Designing a nanobody against a PadR family transcriptional regulator

A glutamate projects from a loop of this bacterial PadR family transcriptional regulator, and in the starting nanobody two CDR2 serines met it with hydrogen bonds. Beside it lay a strand surface, facing CDR3, and an acidic helix, facing CDR1. All structures and binding outcomes described here were computed, not measured.

Target sequence: MPGAKPAAAARTDALLRGTLDLLILRSLRGVERHGYGIAEWIEAATGDELRILEGTIYPALHRMEKRGWIRSQWGPSENNRRAKFYALTEEGERRQEDELDRWRRYAAAMERALAVAVEVAPRSGATVPAT

Starting nanobody: QVQLQESGGGLVQAGGSLRLSCAKSGRSYYLTGMGWFRQAPGKEREFVAAISWSGRITNYADSVKGRFTILRDKGMNTAYLQMNSLEPEDTAVYYCAAGSWPETEEEEYSFWGQGTQVTVSS

Predicted structure:
Amino acid sequence: MPGAKPAAAARTDALLRGTLDLLILRSLRGVERHGYGIAEWIEAATGDELRILEGTIYPALHRMEKRGWIRSQWGPSENNRRAKFYALTEEGERRQEDELDRWRRYAAAMERALAVAVEVAPRSGATVPAT
Amino acid sequence: QVQLQESGGGLVQAGGSLRLSCAKSGRSYYLTGMGWFRQAPGKEREFVAAISWSGRITNYADSVKGRFTILRDKGMNTAYLQMNSLEPEDTAVYYCAAGSWPETEEEEYSFWGQGTQVTVSS
Repeated sequence: MPGAKPAAAARTDALLRGTLDLLILRSLRGVERHGYGIAEWIEAATGDELRILEGTIYPALHRMEKRGWIRSQWGPSENNRRAKFYALTEEGERRQEDELDRWRRYAAAMERALAVAVEVAPRSGATVPAT
Repeated sequence: QVQLQESGGGLVQAGGSLRLSCAKSGRSYYLTGMGWFRQAPGKEREFVAAISWSGRITNYADSVKGRFTILRDKGMNTAYLQMNSLEPEDTAVYYCAAGSWPETEEEEYSFWGQGTQVTVSS
């Protein structure tokens, strides 16, 4: 299957400005999850528009843990297998709330801008009604 | 503000059962672990059991394994401790605690209830 890697990388790159971090933090509200569970949550929550690869999610989890936004511990998973589970810290909860507020403000500003009617300046002989 | 409220303590005969409840109120998305500790008169407080909010991760003290079961109610922000086959040495004040993970060390828990007395008579 040619080209799968570039397509996945392009979708991942579109998330680089903190969107992935916000989605990871949202997935951990009130519940611990292993990394696969986080990726599954993001796919489901975004209507399968975002598929997060292992090569993308685990570096983000590592970075976010070093920043103190999440913590991890090994725990039992299916059939006595062990998995690394992640949960929010208090700092991560504050960070998630702040980032969500910023994103909502940004999204609202974008919606207002995109809803503005584009006026085309008339050519000489101005017959355009005054507004 | 996070608050924890225990209930369900009381007097029971040896061999009997009790079910403790711990309700968490207040907004917290990072407190995904709930635990039970107990303190008998003149003793240090000791770990009993802990559970994650998903229910997938549980820890038990060796002294209660097979007799006590920790459970949770996802819709109620409540954890339960089902205590079966009670013995006089289980007599203690039982405390509920909340932290970011179902740890066995009390220092890892940030919020505590006021405690509920369990007395097991011979």

Residues are numbered sequentially along each chain, without an antibody numbering scheme. Each variant was compared with the parent sequence, meaning the best design at that point.

1. Versus the parent sequence, the S52->N variant was predicted to be the weaker binder. Binder S52, in CDR2, had lain against target E32 and hydrogen-bonded to it, whereas with asparagine no reliable binding arrangement emerged. Asparagine can also donate hydrogen bonds, so the likely difficulty was its greater bulk or different geometry. Serine was retained.

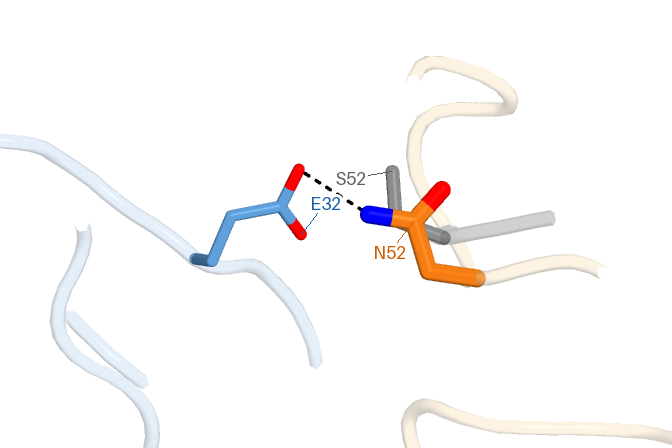
S52->N beside target E32, with the old side chain in gray, the new one in orange and target residues in blue. Here and below, any dashes link polar atoms that lie close in one sampled model; some don't hold up in repeat predictions, and the text doesn't count them.

2. Given S100->V + W101->L in CDR3, the model expected greatly improved binding. Valine exchanged the serine's hydrogen bond to target R71 for nonpolar contact with R71 and A87. Leucine gave up the tryptophan's contacts with target E32 and F85 and its hydrogen bond to Q73, lying instead along R71, S72, Q73 and A87. Binder P102 also gained packing and a backbone hydrogen bond with Q73. Compact aliphatic side chains may have let the loop settle against the strands, although neither mutation could be credited alone. Both were carried forward.

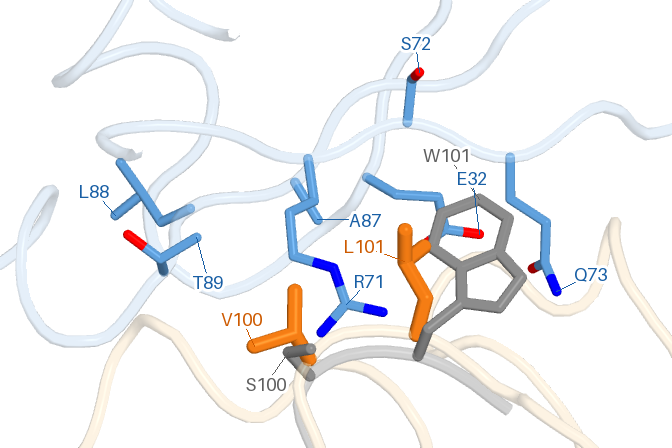
S100->V + W101->L against target R71, S72, Q73 and A87.

3. In a word, the prediction for S28->R + S54->W was worse. CDR1 position 28 only grazed target E93 with either residue, so arginine gained no salt bridge. In CDR2, tryptophan covered target V31 and E32 and kept the backbone hydrogen bond to E32, but lost the one made by the serine hydroxyl. Neighboring contacts with the target loop also shifted. Added packing may have been poor compensation for a polar partner to the carboxylate, and the pair was discarded.

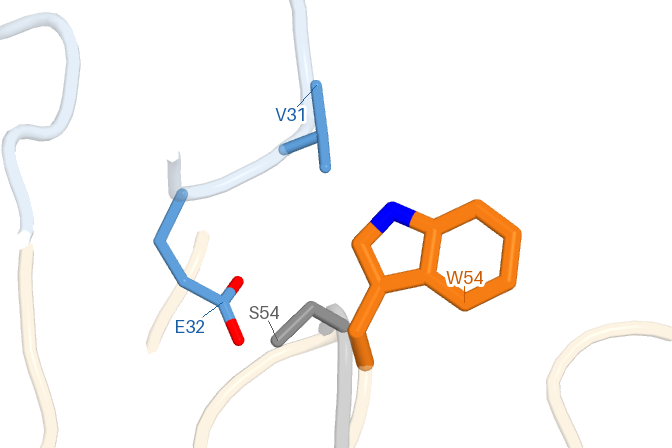
S54->W beside target V31 and E32.

4. Predicted affinity went up for R56->S + V100->I. In CDR2, serine preserved contact with target F85 while giving up the arginine's hydrogen bond to target H34. Isoleucine stayed against target R71 and touched T89 in place of A87. Binder I57 gained contact with target Q73, and binder T32 lost contact with target G30. Either the longer aliphatic group at 100 or removal of a flexible, charged side chain at 56 could have helped. This variant became the parent sequence.

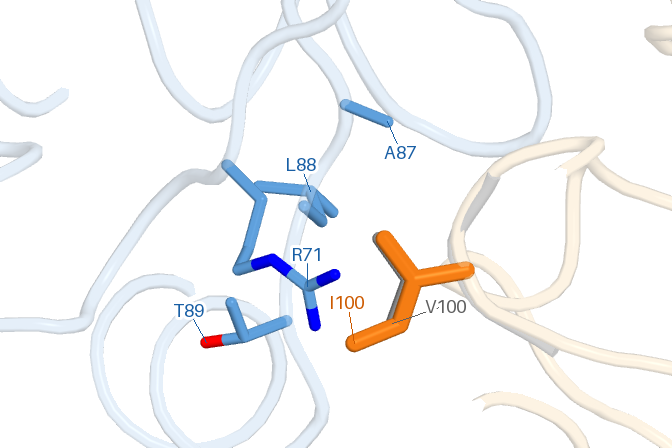
V100->I among target R71, A87, L88 and T89.

5. The Y30->F variant was predicted to bind far more loosely than the parent sequence. This CDR1 tyrosine had rested against target L88, T89 and E90, and removing only its hydroxyl left the model unable to place the nanobody with confidence. The hydroxyl may have suited the polar surroundings, but it had no identified hydrogen bond, so the contacts did not explain so large an effect. Tyrosine stayed.

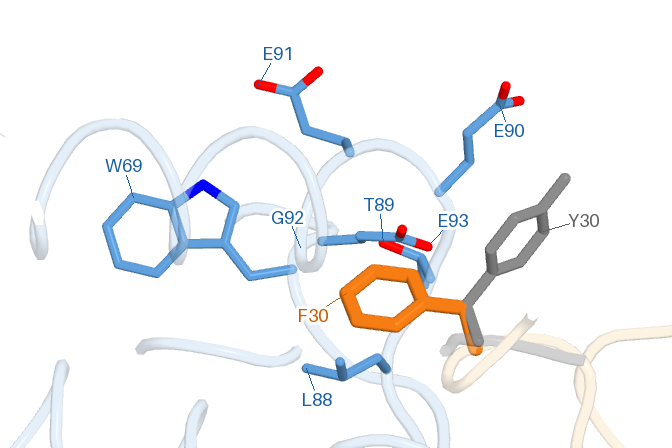
Y30->F laid onto the earlier design's pose, near target L88, T89, E90 and E93.

6. Relative to the parent sequence, W53->S probably gave the stronger binder, according to the model. Serine reproduced the tryptophan's interactions in CDR2: a hydrogen bond to the backbone of target G30, contact with V31 and a backbone hydrogen bond to E32. Binder Y30 also gained a backbone hydrogen bond to target E93. The large indole was apparently unnecessary, and its removal may have allowed CDR1 to sit better. The mutation was adopted.

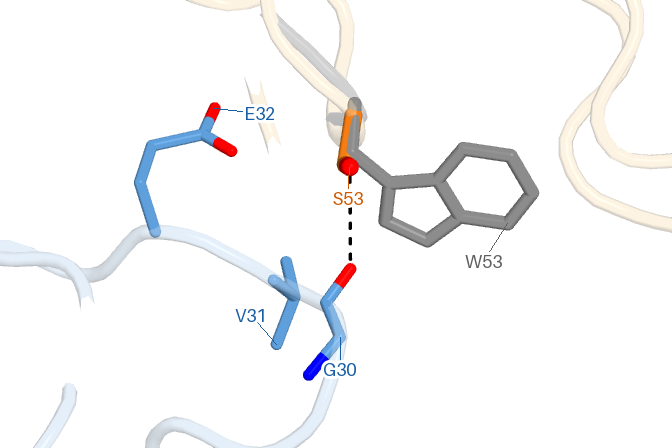
W53->S along target G30, V31 and E32.

7. With R27->Q + I57->E, the model expected sharply diminished binding. In the parent sequence, CDR1 residue R27 formed a salt bridge with target E97, while CDR2 residue I57 lay against target Q73 and F85. The variant yielded no dependable complex. Glutamine removed the charge needed for that bridge, and glutamate put a carboxylate beside an aromatic ring and near target E32. Either could have been costly, and neither was kept.

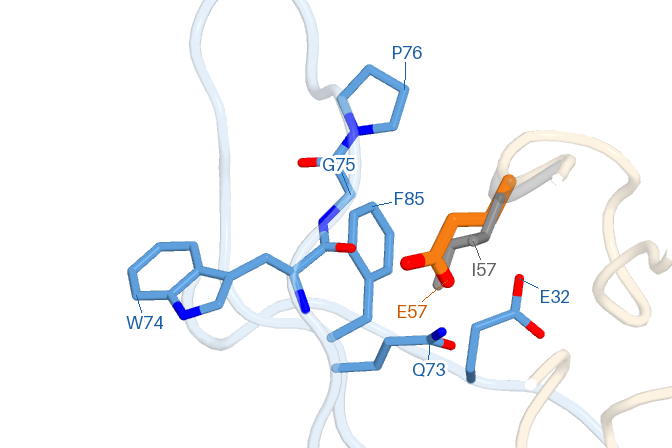
I57->E laid onto the earlier design's pose, near target E32, Q73 and F85.

8. The computed verdict on S28->H + I57->Q was worse. Histidine, like serine, scarcely reached target E93. Glutamine kept contact with target F85 and hydrogen-bonded to the backbone of P76, but no longer lay against Q73. Binder S56 and E103 gained hydrogen bonds to target E32 and Q73, respectively, while binder S56 lost its packing with F85 and binder P102 its packing with Q73. The new polar interactions seemingly did not repay the lost packing, and the parent sequence stood.

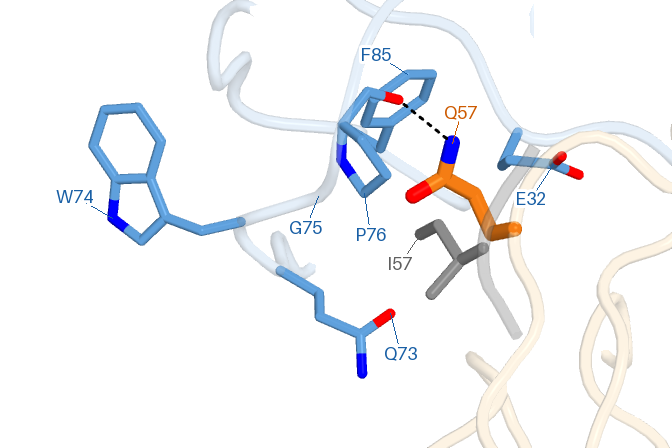
I57->Q near target Q73, P76 and F85.

9. Predicted affinity fell for Y30->N + S56->G. Asparagine still touched target L88 and T89, but lost the tyrosine's contacts with E90 and E93, including the backbone hydrogen bond. Glycine only brushed target E32, P76 and F85, where serine had rested against F85. Both mutations thinned the interface, which plausibly accounted for the decline, and both were dropped.

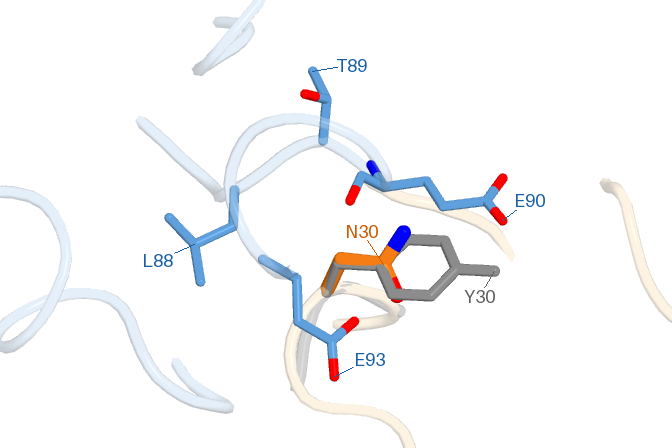
Y30->N beside target L88, T89, E90 and E93.

10. The I100->E variant was modelled as probably looser than the parent sequence. Glutamate maintained contact with target R71 and T89, and added a salt bridge to R71 and a hydrogen bond to the backbone of E90. Such bonds look attractive, but a charged group must shed water to enter an interface, and this one also approached an acidic stretch of the target. Those costs may have outweighed the gains. Isoleucine was retained.

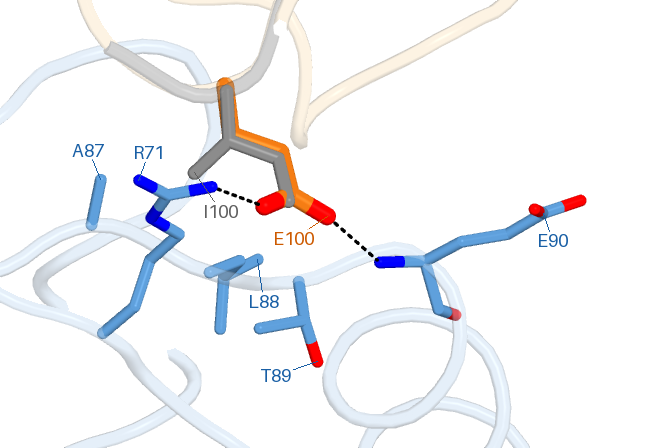
I100->E among target R71, T89 and E90.

11. Against the parent sequence, S52->D + E103->S was predicted to be much the weaker binder. No trustworthy structure of the complex was obtained. Binder E103, in CDR3, had made only glancing contact with target Q73, whereas binder S52 had hydrogen-bonded to target E32. Aspartate would replace that donor with a like charge, making it the likelier cause and echoing the asparagine result, although it was not tested alone. The pair was rejected.

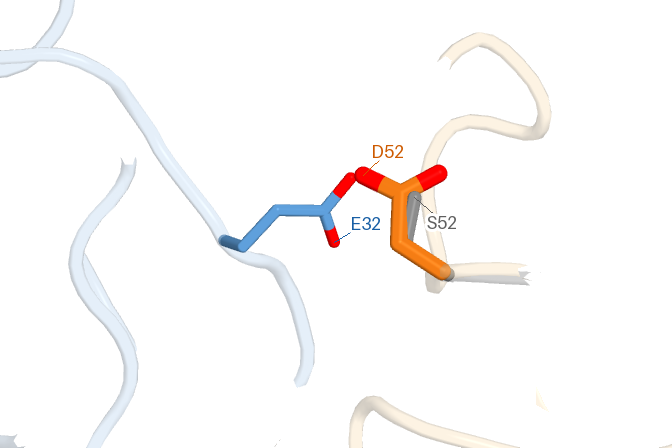
S52->D laid onto the earlier design's pose, beside target E32.

12. Given S53->W + I100->R, the expected binding was greatly diminished. The model could not settle on a bound arrangement. Binder S53 had bonded to target G30 and E32, and tryptophan reversed an earlier gain there, although it had previously allowed a complex to form. Arginine replaced the isoleucine lying against target R71 and T89, so repulsion from R71 may have compounded the loss. Neither mutation was carried forward.

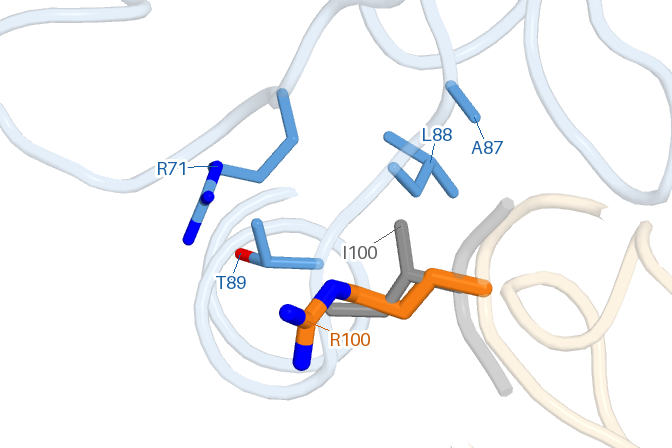
I100->R near target R71, A87, L88 and T89.

13. The prediction for S28->N + I57->L was, in short, neutral. Position 28 again remained at the fringe of target E93, and leucine contacted target Q73 and F85 as isoleucine had. Binder E103 gained a hydrogen bond to Q73 as binder P102 lost its own. Position 57 thus appeared to accept another aliphatic shape, but with no advantage the parent sequence was kept.

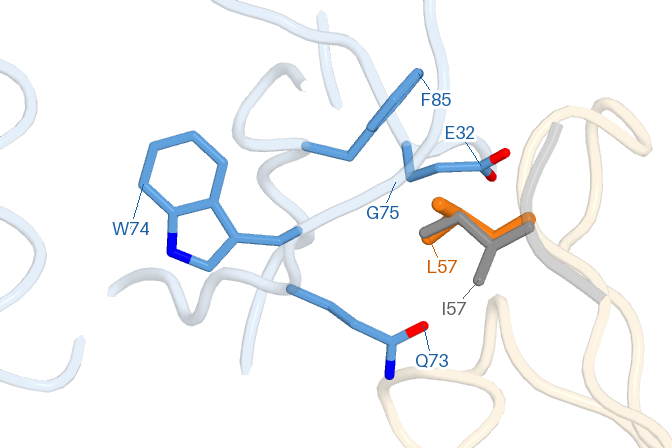
I57->L against target Q73 and F85.

14. Predicted affinity decreased for Y30->H + I100->S. Histidine preserved contact with target L88, T89 and E90 and the backbone hydrogen bond to E93, and replaced packing against E93 with a side-chain hydrogen bond. Serine bonded to the backbone of target L88 but lost the isoleucine's contacts with R71 and T89. Binder T32 and E103 gained contacts with target G30 and Q73, respectively. Once more, polar bonds seemed a poor exchange for packing, though the two mutations were not separated. The variant was set aside.

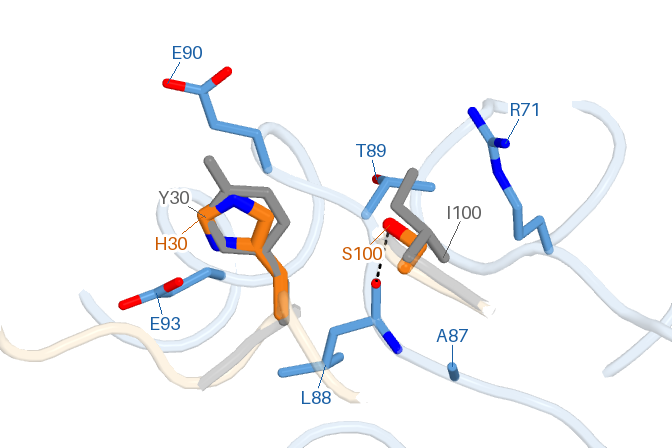
Y30->H + I100->S near target R71, L88, T89, E90 and E93.

15. The model marked N59->T + L101->I as probably far looser than the parent sequence. In CDR2, asparagine had only skimmed target Q73, and threonine made no consistent contact. Isoleucine at 101 still touched target R71 and Q73 but lost S72 and A87, and binder P102 no longer rested against Q73. Branching closer to the backbone may have spoiled the fit of CDR3, although a contribution from position 59 could not be excluded. Both mutations were discarded.

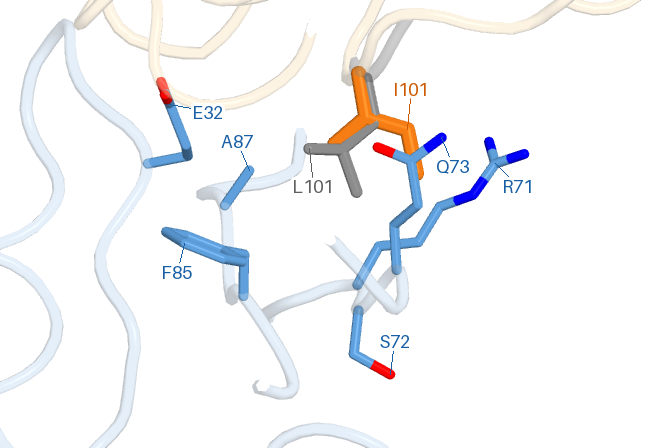
L101->I among target R71, S72, Q73 and A87.

The best design overall came from variant 6 and carried W53->S + R56->S + S100->I + W101->L. It was predicted to bind far better than the starting nanobody, with a confidently modelled interface.

Final nanobody: QVQLQESGGGLVQAGGSLRLSCAKSGRSYYLTGMGWFRQAPGKEREFVAAISSSGSITNYADSVKGRFTILRDKGMNTAYLQMNSLEPEDTAVYYCAAGILPETEEEEYSFWGQGTQVTVSS

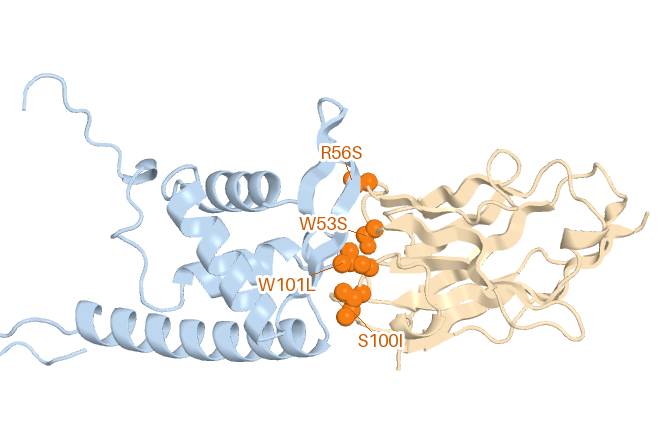
The whole final complex, with the target in pale blue, the binder in pale orange and side chains that differ from the start as orange spheres.

Taken together, the predictions favored small hydroxyl-bearing residues at binder positions 52, 53 and 54, around target G30, V31 and E32. On the strand surface they favored aliphatic side chains: I100 against target R71 and T89, L101 along target R71 to Q73 and A87, and isoleucine or leucine at 57, beside S56, against target F85. In CDR1 they favored tyrosine at 30, against target L88 to E90 and E93. The best model also retained binder Y29 against target R29, G30 and E93, and salt bridges from binder R27 to target E97 and binder E108 to target R71, none of which was tested alone.

The predictions argued against larger or acidic residues facing target E32, charged or small polar residues at binder position 100, polar residues at 57 and replacement of Y30, even by phenylalanine. Isoleucine at 101 was also suspect, and several of these cautions rested on paired mutations. Above all, they favored preserving close packing over trading it for extra hydrogen bonds or salt bridges.